Side-chain edits in a nanobody designed against a YgiT-type zinc finger protein

The target is a YgiT-type zinc finger protein from Myxococcota, possibly a single domain of a larger chain. The site spans one side of an N-terminal helix, several beta strands and neighboring loops, and it mixes charged, polar and aromatic side chains.

Target sequence: MAKRARTIRREAERATDKLRQARMKLAALEPGGSPARPIELVSASVIEPHAASMPCAACGGTVRVDTHEARTFGAGDAPKRVRVVHVRCVACGTERDVYFSLDAALPS

The binder is a 115-residue nanobody, which starts as: QLQLVESGGGLVQAGGSMRLSCAASRTIVPYSMGWHRQAPGKQRELVAKIYFGFPEYADSVKGRFTISRDNTKNTVYLQMNSLKVEDTAVYYCAAAPGLRPFTYWGQGTQVTVSS

All structures and changes in binding described here are computed, and none is measured. Residues are numbered sequentially along each chain, not by an antibody scheme. Each candidate is made from the best design so far, called the reference, and is compared with it.

The first candidate carries p.Pro97Gly in CDR3, where the proline rests against target His86 and Glu95. The edit is predicted to weaken binding, and the complex cannot be modelled reliably. Glycine removes the ring and frees the backbone, which may cost both the contact with the strands and the shape of the loop.

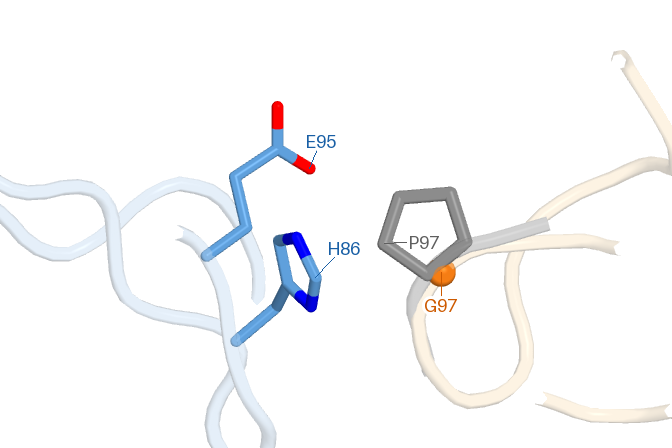
The p.Pro97Gly edit is shown with the old side chain in gray, the new residue in orange, and target His86 and Glu95 in blue. Dashes in these pictures mark polar contacts in a single prediction; only those that persist from model to model count as bonds in the text.

In CDR2, p.Tyr51Trp replaces a tyrosine that lies against target Phe73 and Tyr99 and hydrogen bonds to target Asp97 and Tyr99. This candidate is disfavored by the calculation. Its placement on the target is uncertain, but the bulkier indole plausibly fits less well and cannot put a polar group where the hydroxyl sits.

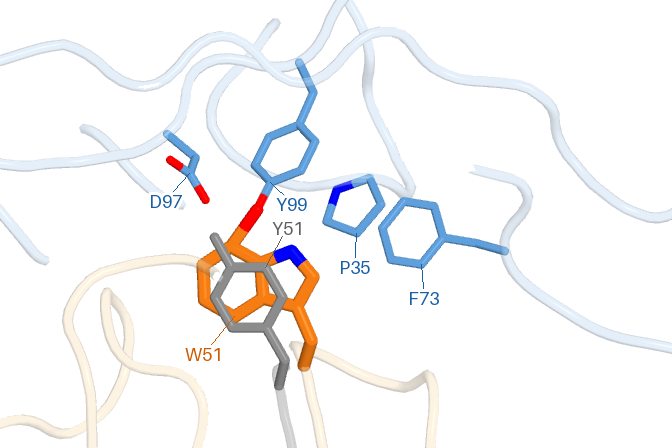
The p.Tyr51Trp edit is shown with target Pro35, Phe73, Asp97 and Tyr99.

Also in CDR2, p.Phe54Tyr adds a hydroxyl to a ring that contacts target Pro35, Phe73 and Gly74. Predicted binding is greatly improved, and this candidate becomes the reference. The tyrosine touches the same residues, so the contacts alone do not explain the gain. One possibility is that a polar tip suits a partly exposed position while the ring preserves the packing.

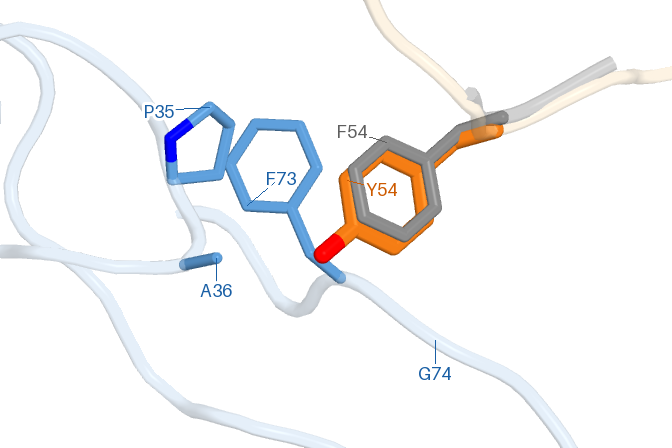
The p.Phe54Tyr edit is shown with target Pro35, Ala36, Phe73 and Gly74.

The pair p.Thr27Asn/p.Met33Ile alters CDR1. Binder Thr27 sits against Gln21 and Lys25 of the target helix and has a backbone hydrogen bond with Gln21, while binder Met33 makes no lasting contact. The calculation strongly disfavors the pair and yields no dependable binding geometry. Asparagine may fit the helix less well than threonine, or isoleucine may disturb the nanobody's own packing, but the effects cannot be separated.

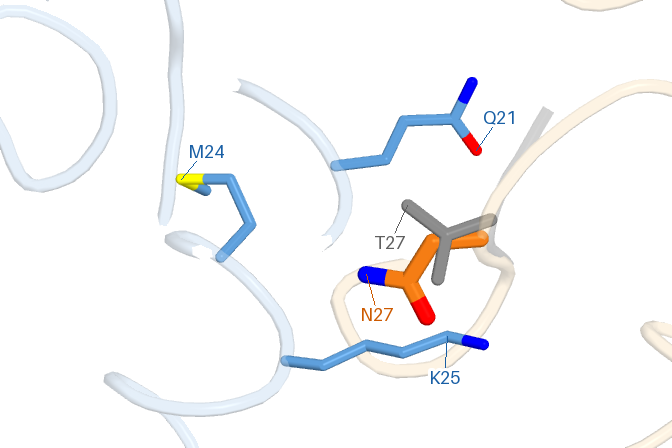
The p.Thr27Asn edit is shown with target Gln21, Met24 and Lys25.

The single edit p.Thr27Tyr puts an aromatic ring in place of the same threonine, beside target Gln21 and Lys25. Predicted binding is sharply reduced. No trustworthy contacts emerge, although the result suggests that a large ring is hard to accommodate where the loop approaches the helix.

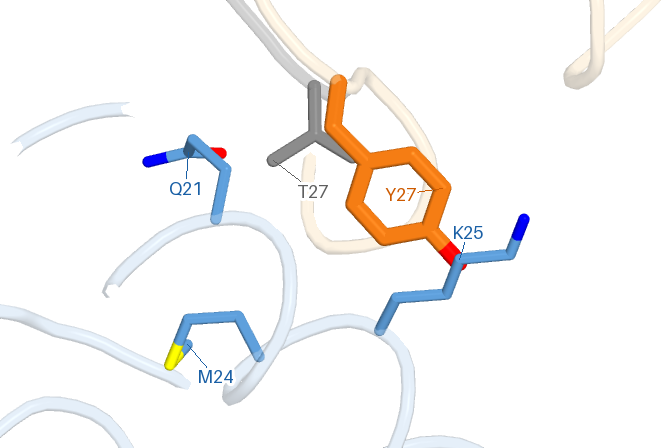
The p.Thr27Tyr edit is shown with target Gln21, Met24 and Lys25.

In CDR3, p.Leu99Arg changes a leucine that leans on target Arg71 and Val84 and has a backbone hydrogen bond with target Asp97. The edit is predicted to weaken binding greatly, and the nanobody's position is left unresolved. A likely reason is that it trades nonpolar packing for a positive charge next to the like charge of target Arg71.

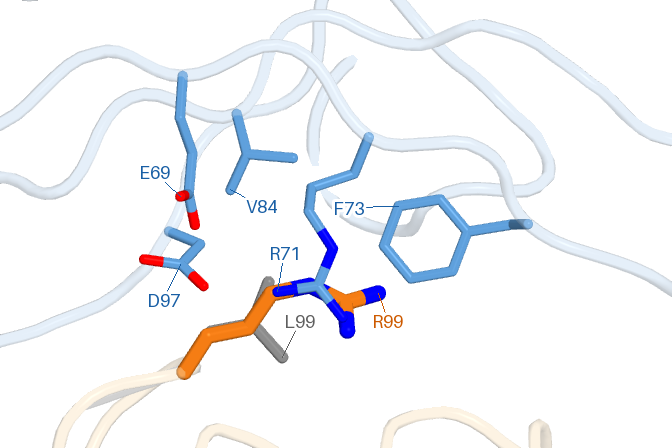
The p.Leu99Arg variant is laid onto the reference pose, with target Glu69, Arg71, Phe73, Val84 and Asp97.

With p.Tyr54Leu, a branched aliphatic side chain replaces the ring that meets target Pro35, Phe73 and Gly74. This candidate is heavily disfavored by the calculation and has no reliable bound structure. Hydrophobicity alone appears insufficient here, perhaps because a flat ring covers the proline and glycine surface better than leucine can.

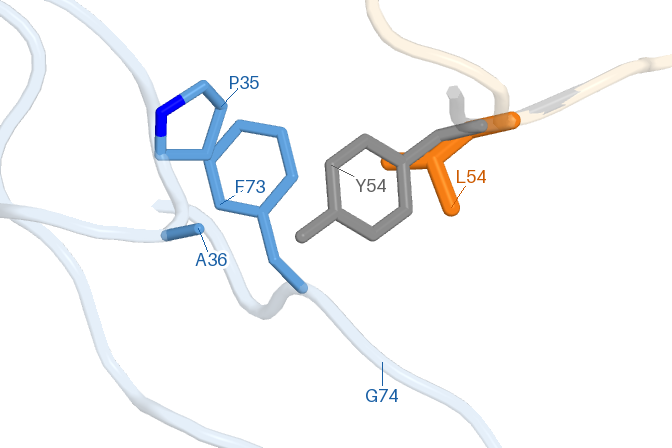
The p.Tyr54Leu edit is shown with target Pro35, Ala36, Phe73 and Gly74.

The edit p.Tyr51Met substitutes a flexible thioether for the tyrosine that engages target Phe73, Asp97 and Tyr99. A large reduction in predicted binding follows, and the new contacts cannot be assigned. Methionine has neither a ring nor a good hydrogen-bonding group, and either absence could contribute.

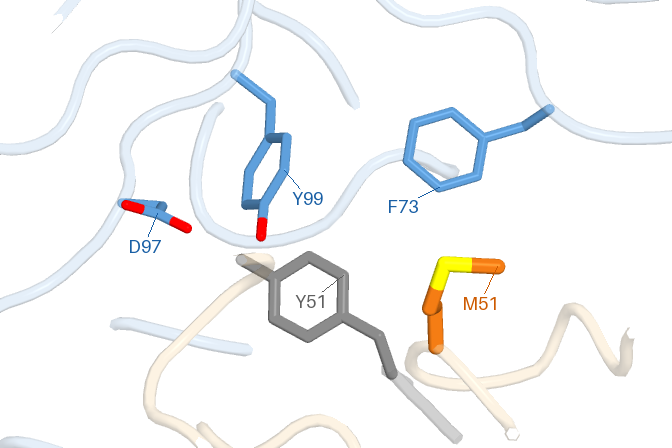
The p.Tyr51Met edit is shown with target Phe73, Asp97 and Tyr99.

The candidate p.Ser32Thr/p.Tyr51His changes that same tyrosine together with a CDR1 serine that has no persistent target contact. It is predicted to strengthen binding, and both edits join p.Phe54Tyr in the reference. Binder His51 keeps the contact with target Phe73 and the hydrogen bond to target Tyr99, but gives up the packing against Tyr99 and the bond to target Asp97. Binder Thr32 still has no regular partner, while binder Phe52 gains a contact with target Ala28. A smaller polar ring may let CDR2 settle closer to the helix, though the gain cannot be assigned to either edit alone.

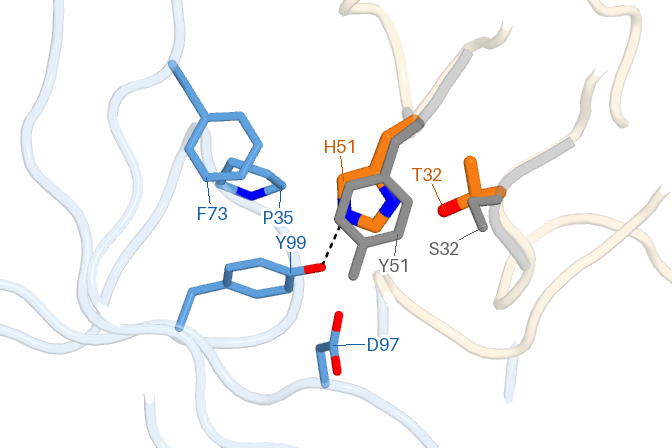
The p.Ser32Thr/p.Tyr51His edits are shown with target Pro35, Phe73, Asp97 and Tyr99.

On this updated reference, p.Thr27Tyr again replaces the threonine that contacts target Gln21 and Lys25. The calculation strongly disfavors it here too. The tyrosine reaches target Gln21 and Met24 and hydrogen bonds to target Thr94, but the backbone bond with Gln21 disappears, and neither the tyrosine nor binder Val29 touches target Lys25. The ring seems to shift CDR1 along the helix at a cost that its new contacts do not repay.

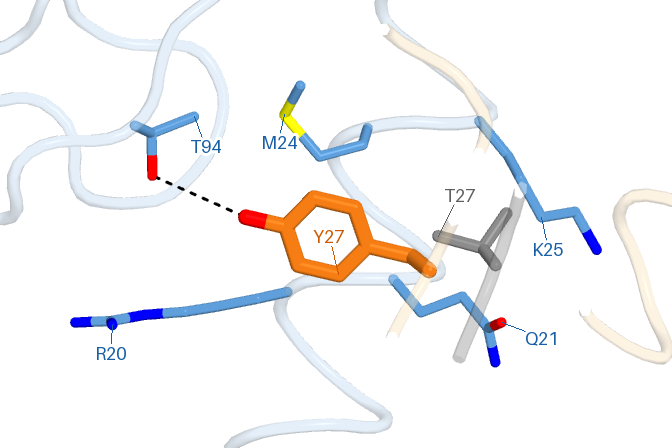
The p.Thr27Tyr edit is shown with target Arg20, Gln21, Met24, Lys25 and Thr94.

The edit p.Tyr54Arg places a long, charged side chain where the tyrosine covers target Pro35, Phe73 and Gly74. Predicted binding is greatly reduced, with no well-defined arrangement of the two chains. Taken with the leucine result, this suggests that the largely nonpolar patch prefers an aromatic ring.

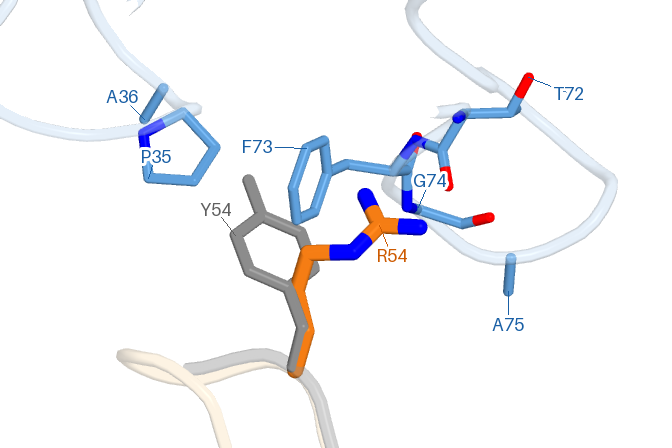
The p.Tyr54Arg variant is laid onto the reference pose, with target Pro35, Ala36, Thr72, Phe73, Gly74 and Ala75.

Nearby in CDR2, p.Phe52Thr replaces a ring that touches target Ala28, Ser34, Pro35 and Tyr99. The edit is predicted to weaken binding substantially, and the modelled complex is too uncertain to interpret. Threonine is probably too short to bridge helix, loop and strand as phenylalanine does.

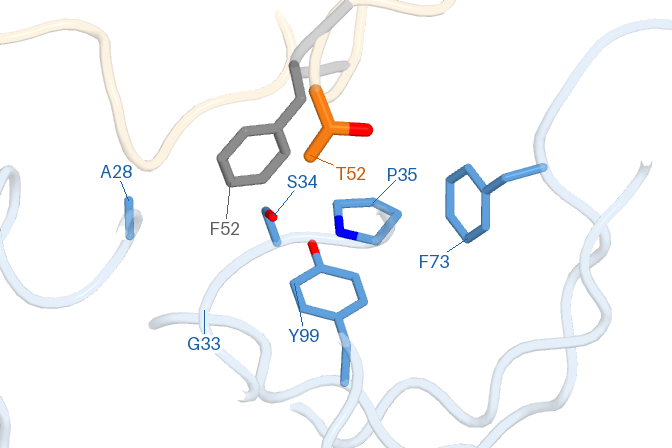
The p.Phe52Thr variant is laid onto the reference pose, with target Ala28, Gly33, Ser34, Pro35, Phe73 and Tyr99.

The pair p.Arg26Lys/p.Thr27Ser makes two chemically conservative changes in CDR1. Binder Arg26 forms a salt bridge with target Asp17 and lies along target Gln21, while binder Thr27 contacts target Gln21 and Lys25. The pair is strongly disfavored by the calculation. The salt bridge and the backbone hydrogen bond both survive, but lysine loses the packing against Gln21 and serine loses that against Lys25. Close side-chain fit on the helix therefore appears to matter alongside the polar bonds, although each edit's share is unknown.

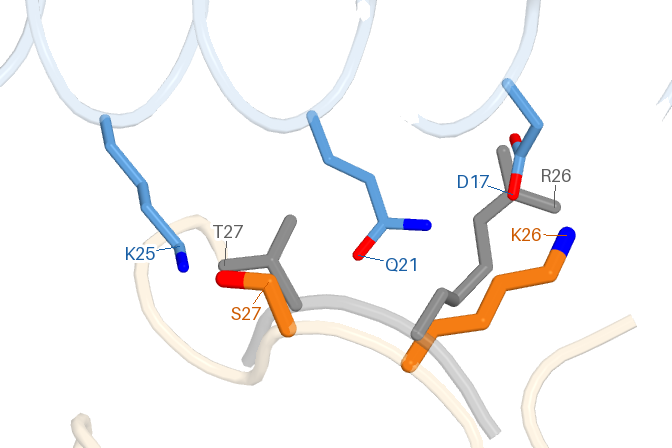
The p.Arg26Lys/p.Thr27Ser edits are shown with target Asp17, Gln21 and Lys25.

The candidate p.Thr27Gln/p.Gly98Lys changes the threonine beside target Gln21 and Lys25 and a CDR3 glycine that only grazes target Asp97. Predicted binding is greatly reduced, and no reliable complex emerges. Glutamine may be too long for the helix contact, or lysine may strain CDR3, but neither effect is isolated.

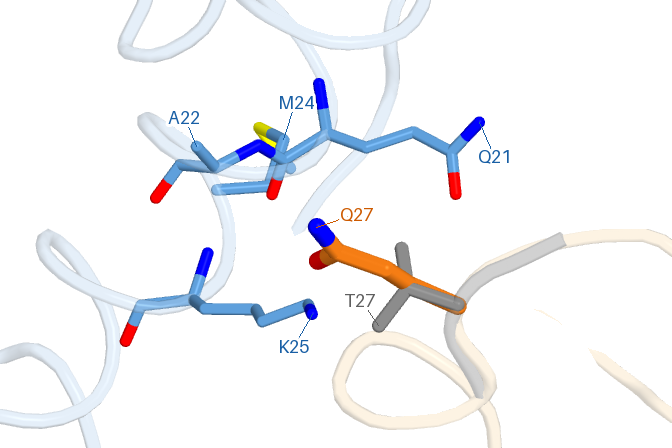
The variant carrying p.Thr27Gln is laid onto the reference pose, with target Gln21, Ala22, Met24 and Lys25.

The single edit p.Arg26Ser shortens the CDR1 residue that meets target Asp17 and Gln21 and removes its charge. Predicted binding is reduced. Serine still touches Gln21, so the missing salt bridge is the likely cause. The penalty is smaller than for p.Arg26Lys/p.Thr27Ser, which hints that the change at binder position 27 matters in that pair.

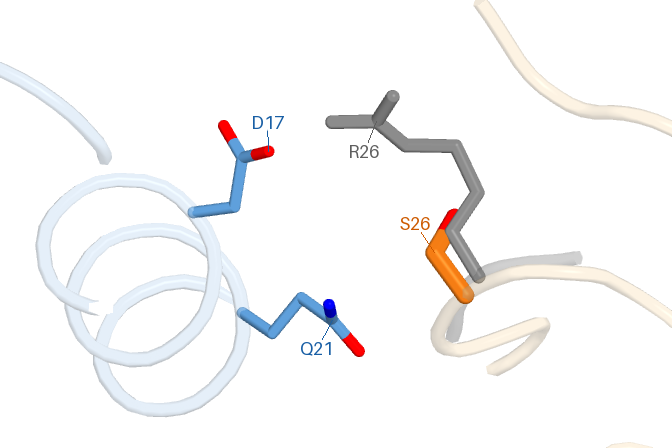
The p.Arg26Ser edit is shown with target Asp17 and Gln21.

In CDR2, p.His51Ile replaces the histidine that contacts target Phe73 and hydrogen bonds to target Tyr99. The calculation disfavors this candidate. Isoleucine keeps the Phe73 contact but cannot make the hydrogen bond. With the methionine and tryptophan results, this points to a preference for a hydrogen-bonding ring of moderate size.

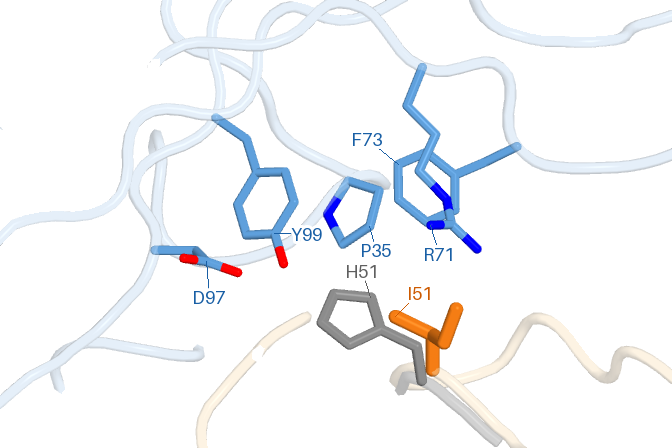
The p.His51Ile edit is shown with target Pro35, Arg71, Phe73, Asp97 and Tyr99.

In CDR1, p.Pro30Thr replaces a proline that rests on target Met24. The edit is favored by the calculation and is carried forward. Threonine only brushes target Met24 and Ala28, and binder Val29 loses its contact with target Lys25. In CDR3, however, binder Pro97 gains a backbone hydrogen bond with target His86, binder Leu99 reaches target Phe73, and binder Arg100 hydrogen bonds to target Thr67. A less rigid CDR1 may allow the nanobody to sit better on the strands.

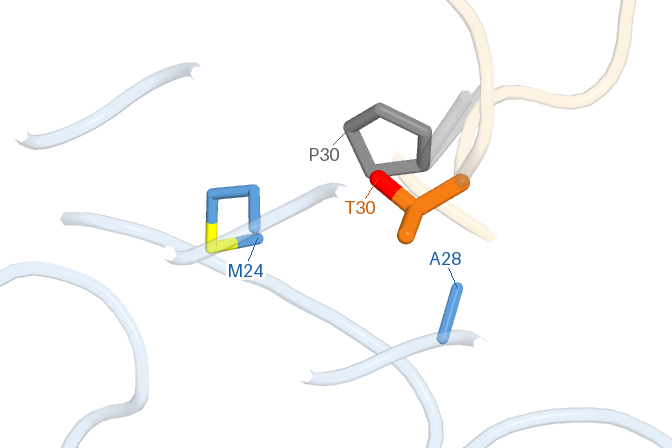
The p.Pro30Thr edit is shown with target Met24 and Ala28.

The best design overall is p.Pro30Thr/p.Ser32Thr/p.Tyr51His/p.Phe54Tyr. Its predicted binding is greatly improved over the start, and its interface is modelled with confidence.

Final sequence: QLQLVESGGGLVQAGGSMRLSCAASRTIVTYTMGWHRQAPGKQRELVAKIHFGYPEYADSVKGRFTISRDNTKNTVYLQMNSLKVEDTAVYYCAAAPGLRPFTYWGQGTQVTVSS

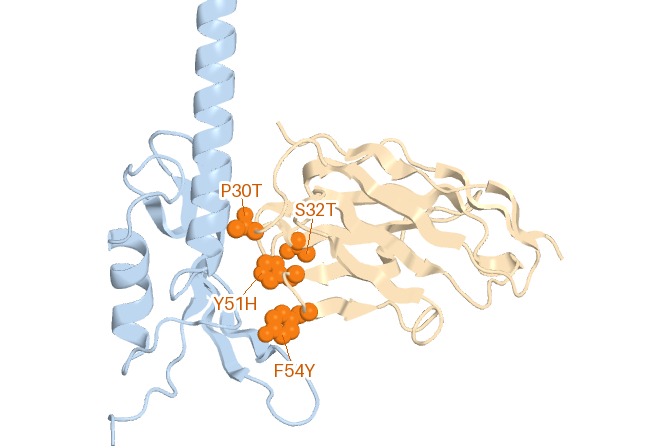
The whole final complex is shown with the target in pale blue, the binder in pale orange, and the side chains that differ from the start as orange spheres.

Against the target helix, the predictions favor binder Arg26 for its salt bridge and a compact, branched Thr27, with threonine preferred to proline at binder position 30. In CDR2, they favor a modest hydrogen-bonding ring at 51, phenylalanine at 52 and an aromatic ring at 54, where tyrosine does best. Against the strands, they favor binder Pro97 and a nonpolar Leu99. They argue against enlarging binder position 27, removing the CDR2 rings, or putting a positive charge at binder position 99, in a region where binder Lys49 and Arg100 already lie near target Arg71 and Arg88, respectively.